Nanobody design against UPF0235 protein CMO62_04275

The target was UPF0235 protein CMO62_04275, from Verrucomicrobiota. Its site was a surface of β-strands, bordered by loops and a short stretch of helix.

Target sequence: MPKYVQETDQGVILAIRVQPRASRNEIIADLGDEQLKVRIAAPPTDSAANKALTKFIAKSLDVPPRSVSLIRGDKNRSKVLLIANTDAASVLAKIHK

Starting nanobody (VHH): QVQLVESGGGMVQPGGSLRLSCAASGFPFEDYASSWVRRAPGKGPEWVSTIVQDGSEKSYADSVKGRFTISRDNAKNTLYLQMNSLKPEDTALYYCATLKVVGGLVEEHWGQGTQVTVSS

Predicted complex (target, then binder):
Amino acid sequence: MPKYVQETDQGVILAIRVQPRASRNEIIADLGDEQLKVRIAAPPTDSAANKALTKFIAKSLDVPPRSVSLIRGDKNRSKVLLIANTDAASVLAKIHK
Amino acid sequence: QVQLVESGGGMVQPGGSLRLSCAASGFPFEDYASSWVRRAPGKGPEWVSTIVQDGSEKSYADSVKGRFTISRDNAKNTLYLQMNSLKPEDTALYYCATLKVVGGLVEEHWGQGTQVTVSS
């Protein structure tokens, strides 16, 4: 289990390091990392980057966008998402496909 | 000394309304994301709704969207769930839960639940 994925009774916690102003949205998965690296093709404003991130993660994990909550790092490139109604195995399968 | 205490459950007819409250004490409630989770008879836990720490973002399960509204008052350390247009399938024990992540560590707190029964 990589450190950036944790299963809880309230859902899956995904710890992310965001790189804004990328040429395209991209997940850079490395099992040894403490944070999942995610490149976002959004302006560096906090709200645009946060919206683009949650939408991209929801699409990448094939989960409803409304099940993804940003619970830490609103103004920080180190972010934590809570993803309801899923499990760690499903999340990992989608990240590493 | 951490406590989450739910209240406001009860019996109501279909189409009725209830407002659940969850009083938090013993920890800095405003630092935690908060959720409602319910358990219907014979079923496992079902996520209902989540609200982020400052209340700026809210999410709902499809089964309750448009009928339920989550809210929080950080000055009163209280989480709420307004439940409208209640249906028999909403019958469940409703739990208040909180979650915070610090340095990769997850801190969860859970209440004991309040019973909601929707029946004629």

All structures and binding effects described here were computed, not measured. Numbering is sequential along each chain and follows no antibody scheme.

In the starting model, the binder's CDR3 lay across target Thr8, Gln10, Ile13 and Val80. CDR1 and CDR2 met target Ile71, while framework residues reached target Asp9, Gln10, Arg66, Ala84 and Asn85. At each step a script changed the binder, and the result was compared with the parent sequence, meaning the best design up to that point.

1. The prediction was that p.Val52Trp, p.Val101Tyr, p.Val106Asn and p.Glu108Gln together weakened binding greatly. In CDR3, Val101 had rested on target Ile13 and Val80, Val106 had covered target Thr8, and Glu108 had hydrogen-bonded to target Gln10. The variant could not be placed reliably. Crowding by the aromatic rings or disruption of these CDR3 contacts may have been responsible, and the parent sequence was kept.

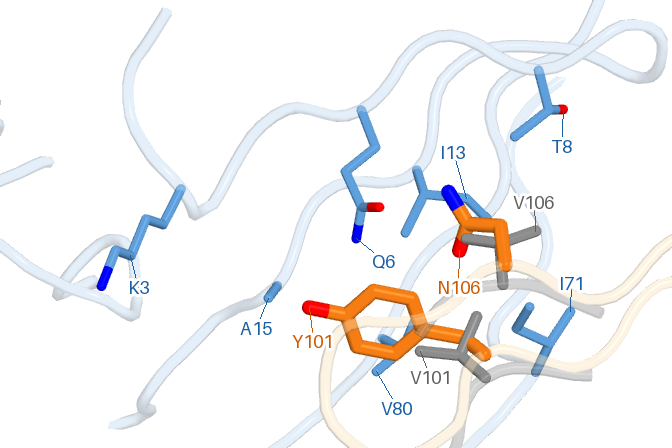
The changes p.Val101Tyr and p.Val106Asn are overlaid on the parent pose near target Thr8, Ile13 and Val80, with old side chains gray, new ones orange and target residues blue. These views use one predicted model apiece and draw its polar contacts as dashes; the description keeps to bonds found in a majority of the models.

2. Here is what p.Val52Tyr, p.Ser59Asp, p.Val102Tyr and p.Glu108Leu did: they lowered predicted affinity sharply. Ser59 in CDR2 had hydrogen-bonded to the backbone of target Arg66, whereas both valines had only grazed the target. No dependable pose emerged, but leucine could not have kept Glu108's side-chain hydrogen bonding, which offered one possible cause. The changes were dropped.

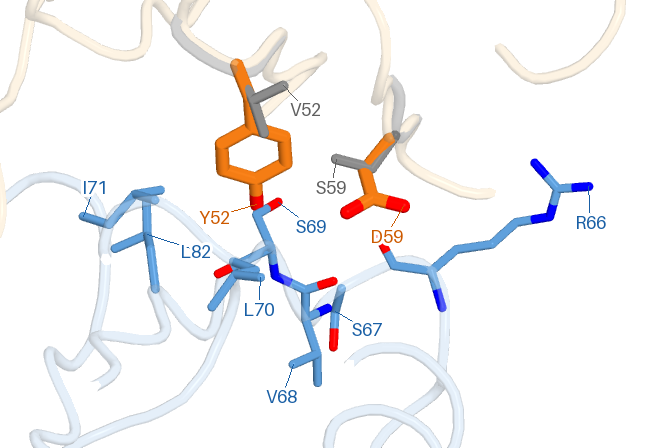
The changes p.Ser59Asp and p.Val52Tyr are overlaid on the parent pose near target Arg66, Ser69 and Leu70.

3. As a result of p.Ala33Met, p.Ser35Asn, p.Gln53Met and p.Thr98Asp, computed affinity fell steeply. Ala33 in CDR1 and Gln53 in CDR2 had both leaned on target Ile71, and the backbone of Thr98 in CDR3 had bonded to target Gln10, which binder Ser35 just brushed. The new pose was uncertain, so no single change could be blamed. None was retained.

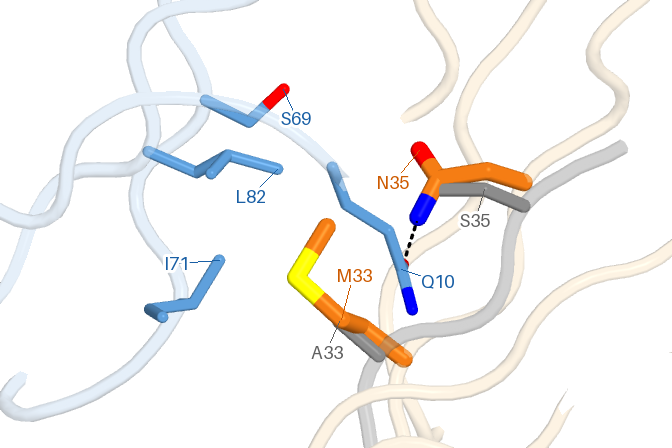
The changes p.Ala33Met and p.Ser35Asn are shown with target Gln10, Ile71 and Leu82.

4. Introducing p.Ser59Arg, p.Ala97Ser and p.Gly104Ala gave a large decline in predicted binding. Binder Arg59 lay against target Arg66 and bonded to the backbone of target Val68 instead of Arg66. In CDR3, Ser97 added a hydrogen bond to target Gln10, and Ala104 kept the backbone bond to target Gln6. Repulsion between the arginines was plausible, though the contacts did not clearly explain so large a loss. The parent sequence stood.

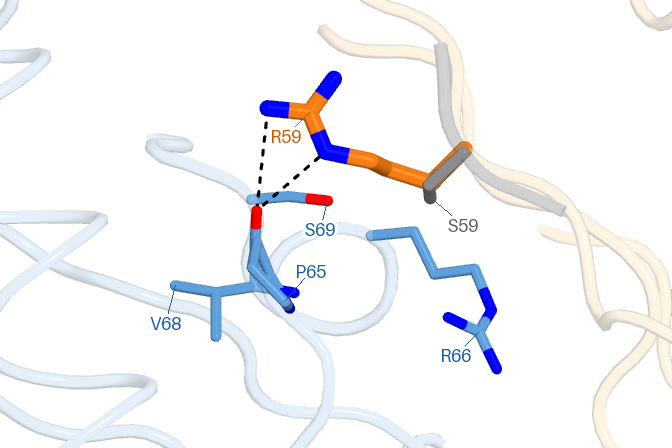
The change p.Ser59Arg is shown with target Arg66 and Val68.

5. The binder bearing p.Gln53Leu, p.Ala97Gly and p.Thr98Asp was predicted to stick far less well than the parent sequence. Leucine lacked the amide that had bonded to the backbone of target Ile71, and glycine removed a methyl group beside target Gln10. The p.Thr98Asp change recurred from step 3 but was again not isolated. Without a trustworthy pose the cause remained open, and the variant was discarded.

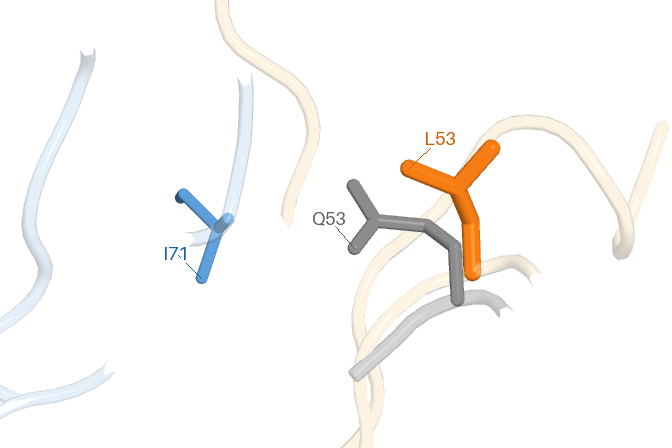
The change p.Gln53Leu is shown with target Ile71.

6. The expectation from modelling was that p.Leu99Ile, p.Gly103Asp, p.Gly104His and p.Glu107Asp, all in CDR3, strengthened binding. His104 kept the backbone bond to target Gln6, settled against target Lys3 and Glu34, and hydrogen-bonded to their backbones and to the Glu34 side chain. Its ring, able both to pack and to bond, probably suited these loops. Binder Ile99 kept target Thr8, Gln10 and Ile13 and also reached Leu82, while positions 103 and 107 made no lasting contact. Elsewhere, binder Trp47, Ser59 and Val102 gained packing with target Ser67, Arg66 and Arg72, respectively. All four changes were carried forward, their individual shares unresolved.

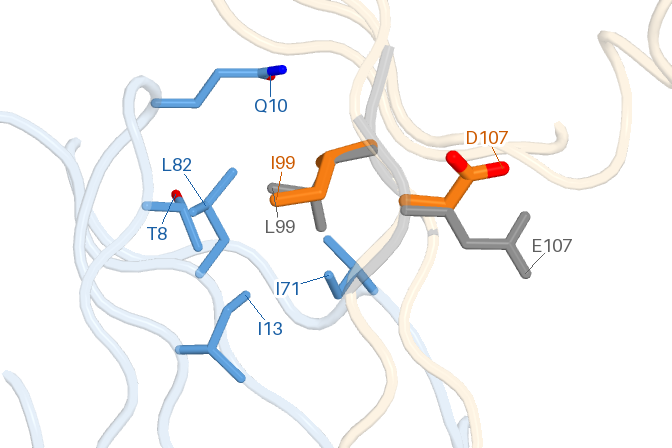
The changes p.Leu99Ile and p.Glu107Asp are shown with target Thr8, Gln10, Ile13 and Leu82.

7. What p.Pro28Thr, p.Gln53Pro and p.Glu57Asp did to this binder was raise its predicted affinity. In CDR2, Pro53 traded a hydrogen bond to the backbone of target Ile71 for packing against that residue, and binder Ile99 lost touch with target Leu82. Binder positions 28 and 57 had no stable contact before or after. A rigid, nonpolar ring may have suited Ile71, although proline was not tested alone. All three changes entered the parent sequence.

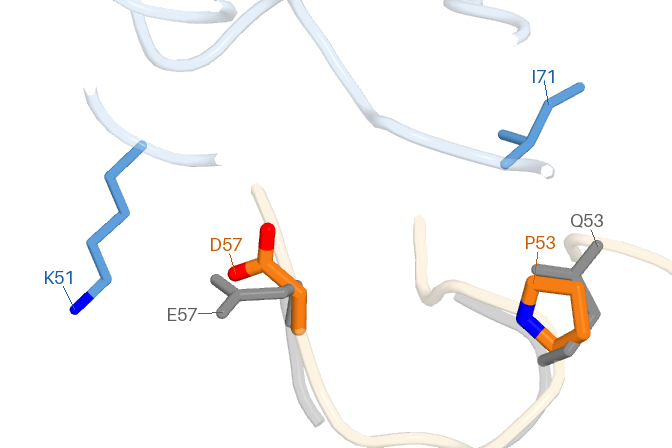
The changes p.Gln53Pro and p.Glu57Asp are shown with target Lys51 and Ile71.

8. Following p.Thr50Ser, p.Val52Met and p.His104Asn, modelled affinity decreased greatly. In CDR2, Thr50 had only skimmed target Ser69 and Leu82, as Val52 had target Leu70. Binder His104, by contrast, had been closely engaged with target Lys3 and Glu34, making the loss of its ring a reasonable suspect. No reliable pose was available to confirm this, and the changes were set aside.

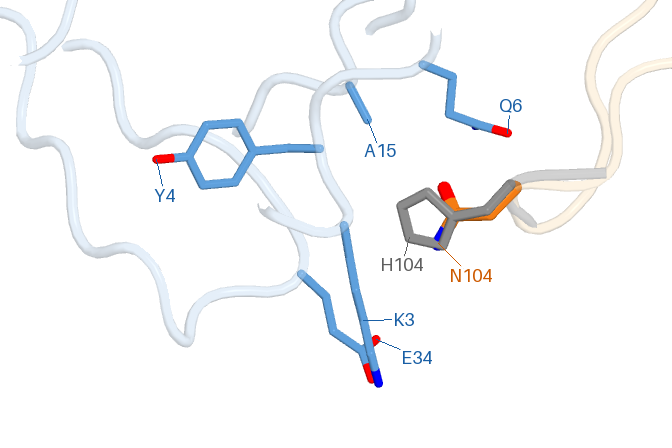
The change p.His104Asn is shown with target Lys3, Gln6 and Glu34.

9. Introducing p.Ser35Asn alone brought an improvement in predicted binding. Ser35 in CDR1 had scarcely reached target Gln10, whereas the longer asparagine hydrogen-bonded to it, probably because its amide spanned the gap. Binder Ile99 also regained target Leu82. The change was kept. It had also been part of the losing set in step 3, a reminder that a group's result need not apply to each member.

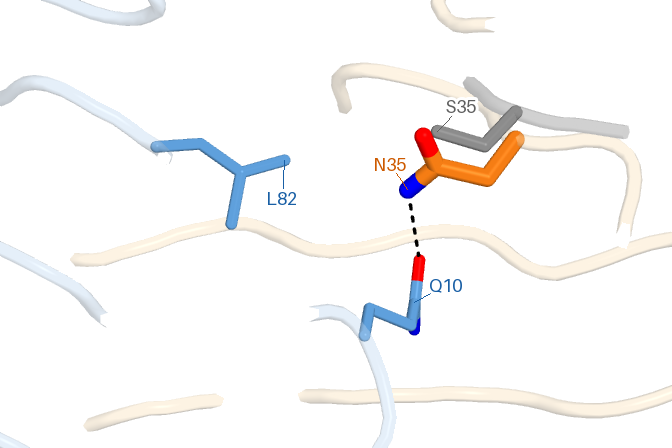
The change p.Ser35Asn is shown with target Gln10 and Leu82.

10. The binder carrying p.Asn35Met, p.Val101Leu and p.Val102Ile was expected to hold the target far more weakly than the parent sequence. Methionine removed the amide that had bonded to target Gln10. The other changes enlarged side chains already lying against target Ile13 and Val80 (Val101) and target Arg72 (Val102). Either effect could have mattered, but the complex could not be modelled with confidence. The parent sequence remained.

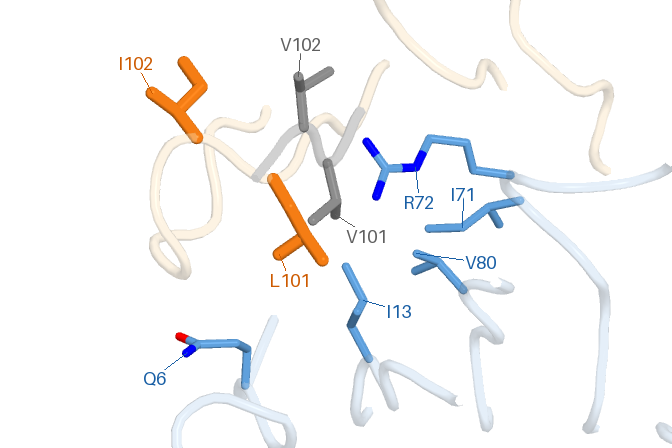
The changes p.Val101Leu and p.Val102Ile are shown with target Ile13, Arg72 and Val80.

11. The prediction for p.Val101Ile, p.Asp103Trp and p.His104Leu was much weaker binding. Binder Leu104 still lay against target Lys3 and Glu34 but lost histidine's hydrogen bonds to them. Ile101 kept its packing and added a backbone bond to target Arg72, which Trp103 hardly touched. Binder Ser59 and Val102 lost their packing with target Arg66 and Arg72. The pattern suggested that nonpolar bulk at position 104 was not enough, and the changes were rejected.

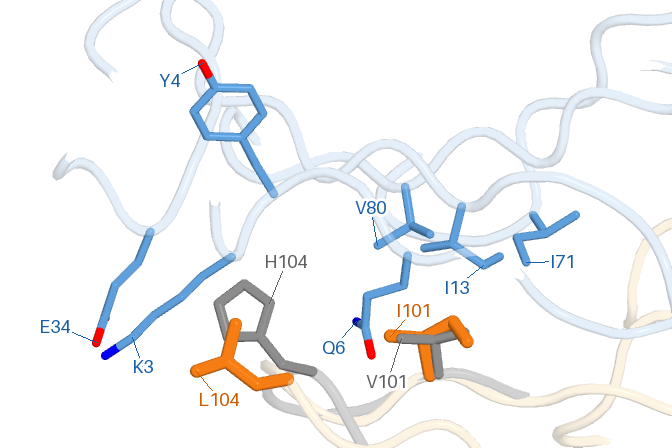
The changes p.His104Leu and p.Val101Ile are shown with target Lys3, Ile13, Glu34 and Val80.

12. The effect of p.Thr98Leu, p.Ile99Ser, p.His104Trp and p.Val106Thr was to lower computed affinity severely. Serine removed most of the side chain that had spanned target Thr8, Gln10, Ile13 and Leu82, and tryptophan may have been too large for histidine's place beside target Glu34. These remained inferences, since the variant had no well-defined pose. It was not taken further.

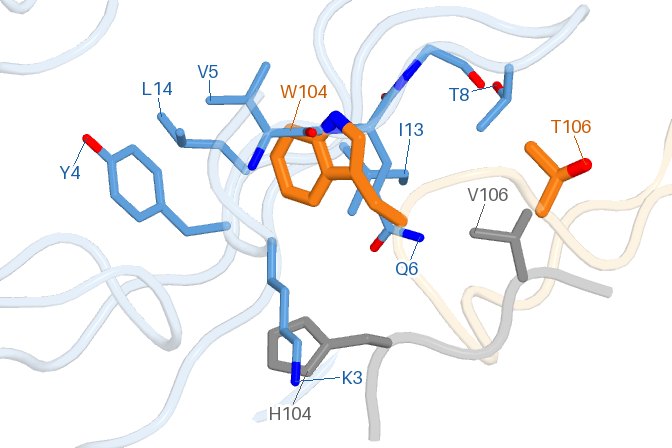
The changes p.His104Trp and p.Val106Thr are overlaid on the parent pose near target Lys3, Gln6 and Thr8.

13. As a result of p.Glu108Leu alone, predicted affinity dropped sharply. Binder Glu108 had hydrogen-bonded to target Gln10 and to the backbone of target Asp9 and Gln10, despite the nearby negative charge of Asp9. Leucine yielded no credible pose. The bonds apparently mattered more than relief from charge repulsion, and glutamate stayed.

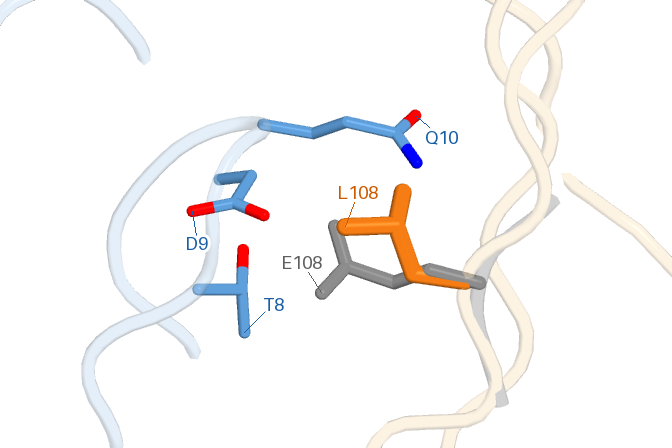
The change p.Glu108Leu is overlaid on the parent pose near target Asp9 and Gln10.

14. Introducing p.Ala33Leu, p.Asn35Thr, p.Ile99Tyr and p.Val101Thr produced a steep decline in modelled binding. The larger residues at binder positions 33 and 99 might have crowded target Ile71 and Ile13. Thr35 might have fallen short of target Gln10, and Thr101 put a hydroxyl where valine had met nonpolar target Ile13 and Val80. The pose was too uncertain to separate these ideas, and nothing was carried forward.

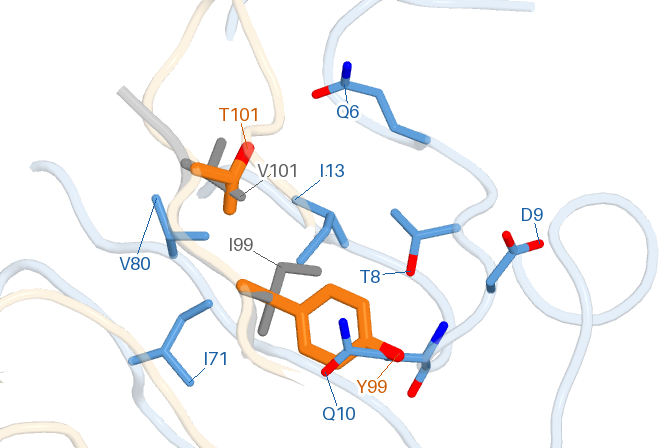
The changes p.Ile99Tyr and p.Val101Thr are overlaid on the parent pose near target Gln10, Ile13 and Val80.

15. The binder bearing p.Asn35Ala was predicted to stick much worse than the parent sequence. Alanine made only glancing contact with target Gln10, without the hydrogen bond, and binder Ile99 slipped off target Leu82. New contacts from binder Trp47 to target Ser67 and from Ser59 to target Ser69 evidently did not compensate. As in step 9, the result pointed to the value of the amide, and Asn35 was retained.

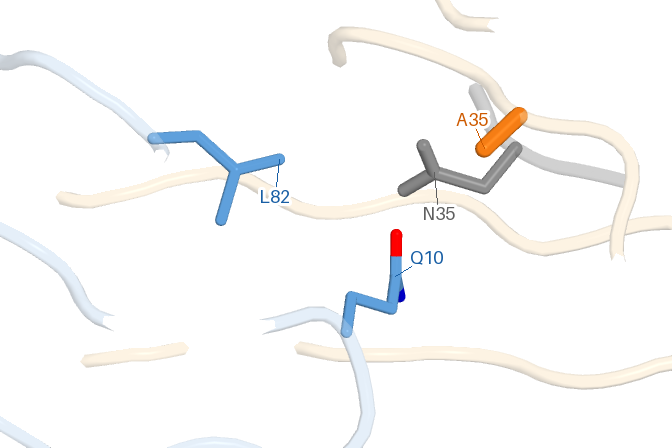
The change p.Asn35Ala is shown with target Gln10 and Leu82.

16. Modelling suggested that p.Val106Gln weakened binding greatly. Val106 in CDR3 had sat against target Thr8, on a strand, and the glutamine variant could not be positioned with confidence. A longer, flexible, polar side chain probably fitted this spot less well than compact valine. The parent sequence was left as it was.

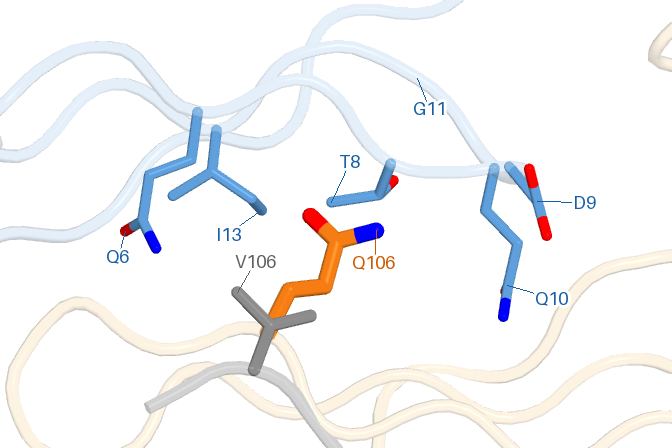
The change p.Val106Gln is overlaid on the parent pose near target Gln6, Thr8 and Ile13.

The best design overall came from step 9 and was predicted to bind far better than the starting nanobody, with a confidently modelled interface. It carried p.Pro28Thr, p.Ser35Asn, p.Gln53Pro, p.Glu57Asp, p.Leu99Ile, p.Gly103Asp, p.Gly104His and p.Glu107Asp.

Final sequence: QVQLVESGGGMVQPGGSLRLSCAASGFTFEDYASNWVRRAPGKGPEWVSTIVPDGSDKSYADSVKGRFTISRDNAKNTLYLQMNSLKPEDTALYYCATIKVVDHLVDEHWGQGTQVTVSS

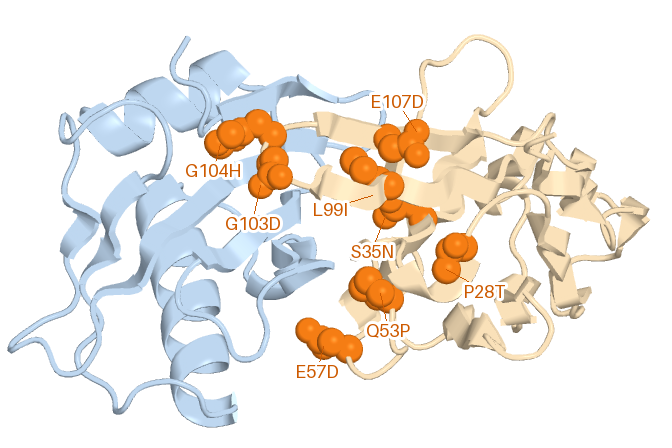
The final complex is shown with the target pale blue, the binder pale orange and the side chains that differ from the start as orange spheres.

The predictions favored compact nonpolar side chains over the target's strands. Binder Ile99 and Val101 covered target Ile13, Val80 and Leu82, Val106 met target Thr8, and Ala33 and Pro53 met target Ile71. Framework Trp47 and Trp110 lay against the neighboring target loops.

At the loops, the predictions also favored well-placed hydrogen-bonding groups: binder Asn35 for target Gln10, Glu108 for target Asp9 and Gln10, and His104 for target Lys3 and Glu34. Support was firmest for Asn35, Val106 and Glu108, each tested by a single change. The other preferences rested on grouped changes or on contacts alone.

The clearest things to avoid were nonpolar replacements at binder positions 35 and 108, and glutamine at 106. With less certainty, the predictions also disfavored replacing His104, putting a charge at 59, or enlarging Ala33, Val52 or Val101.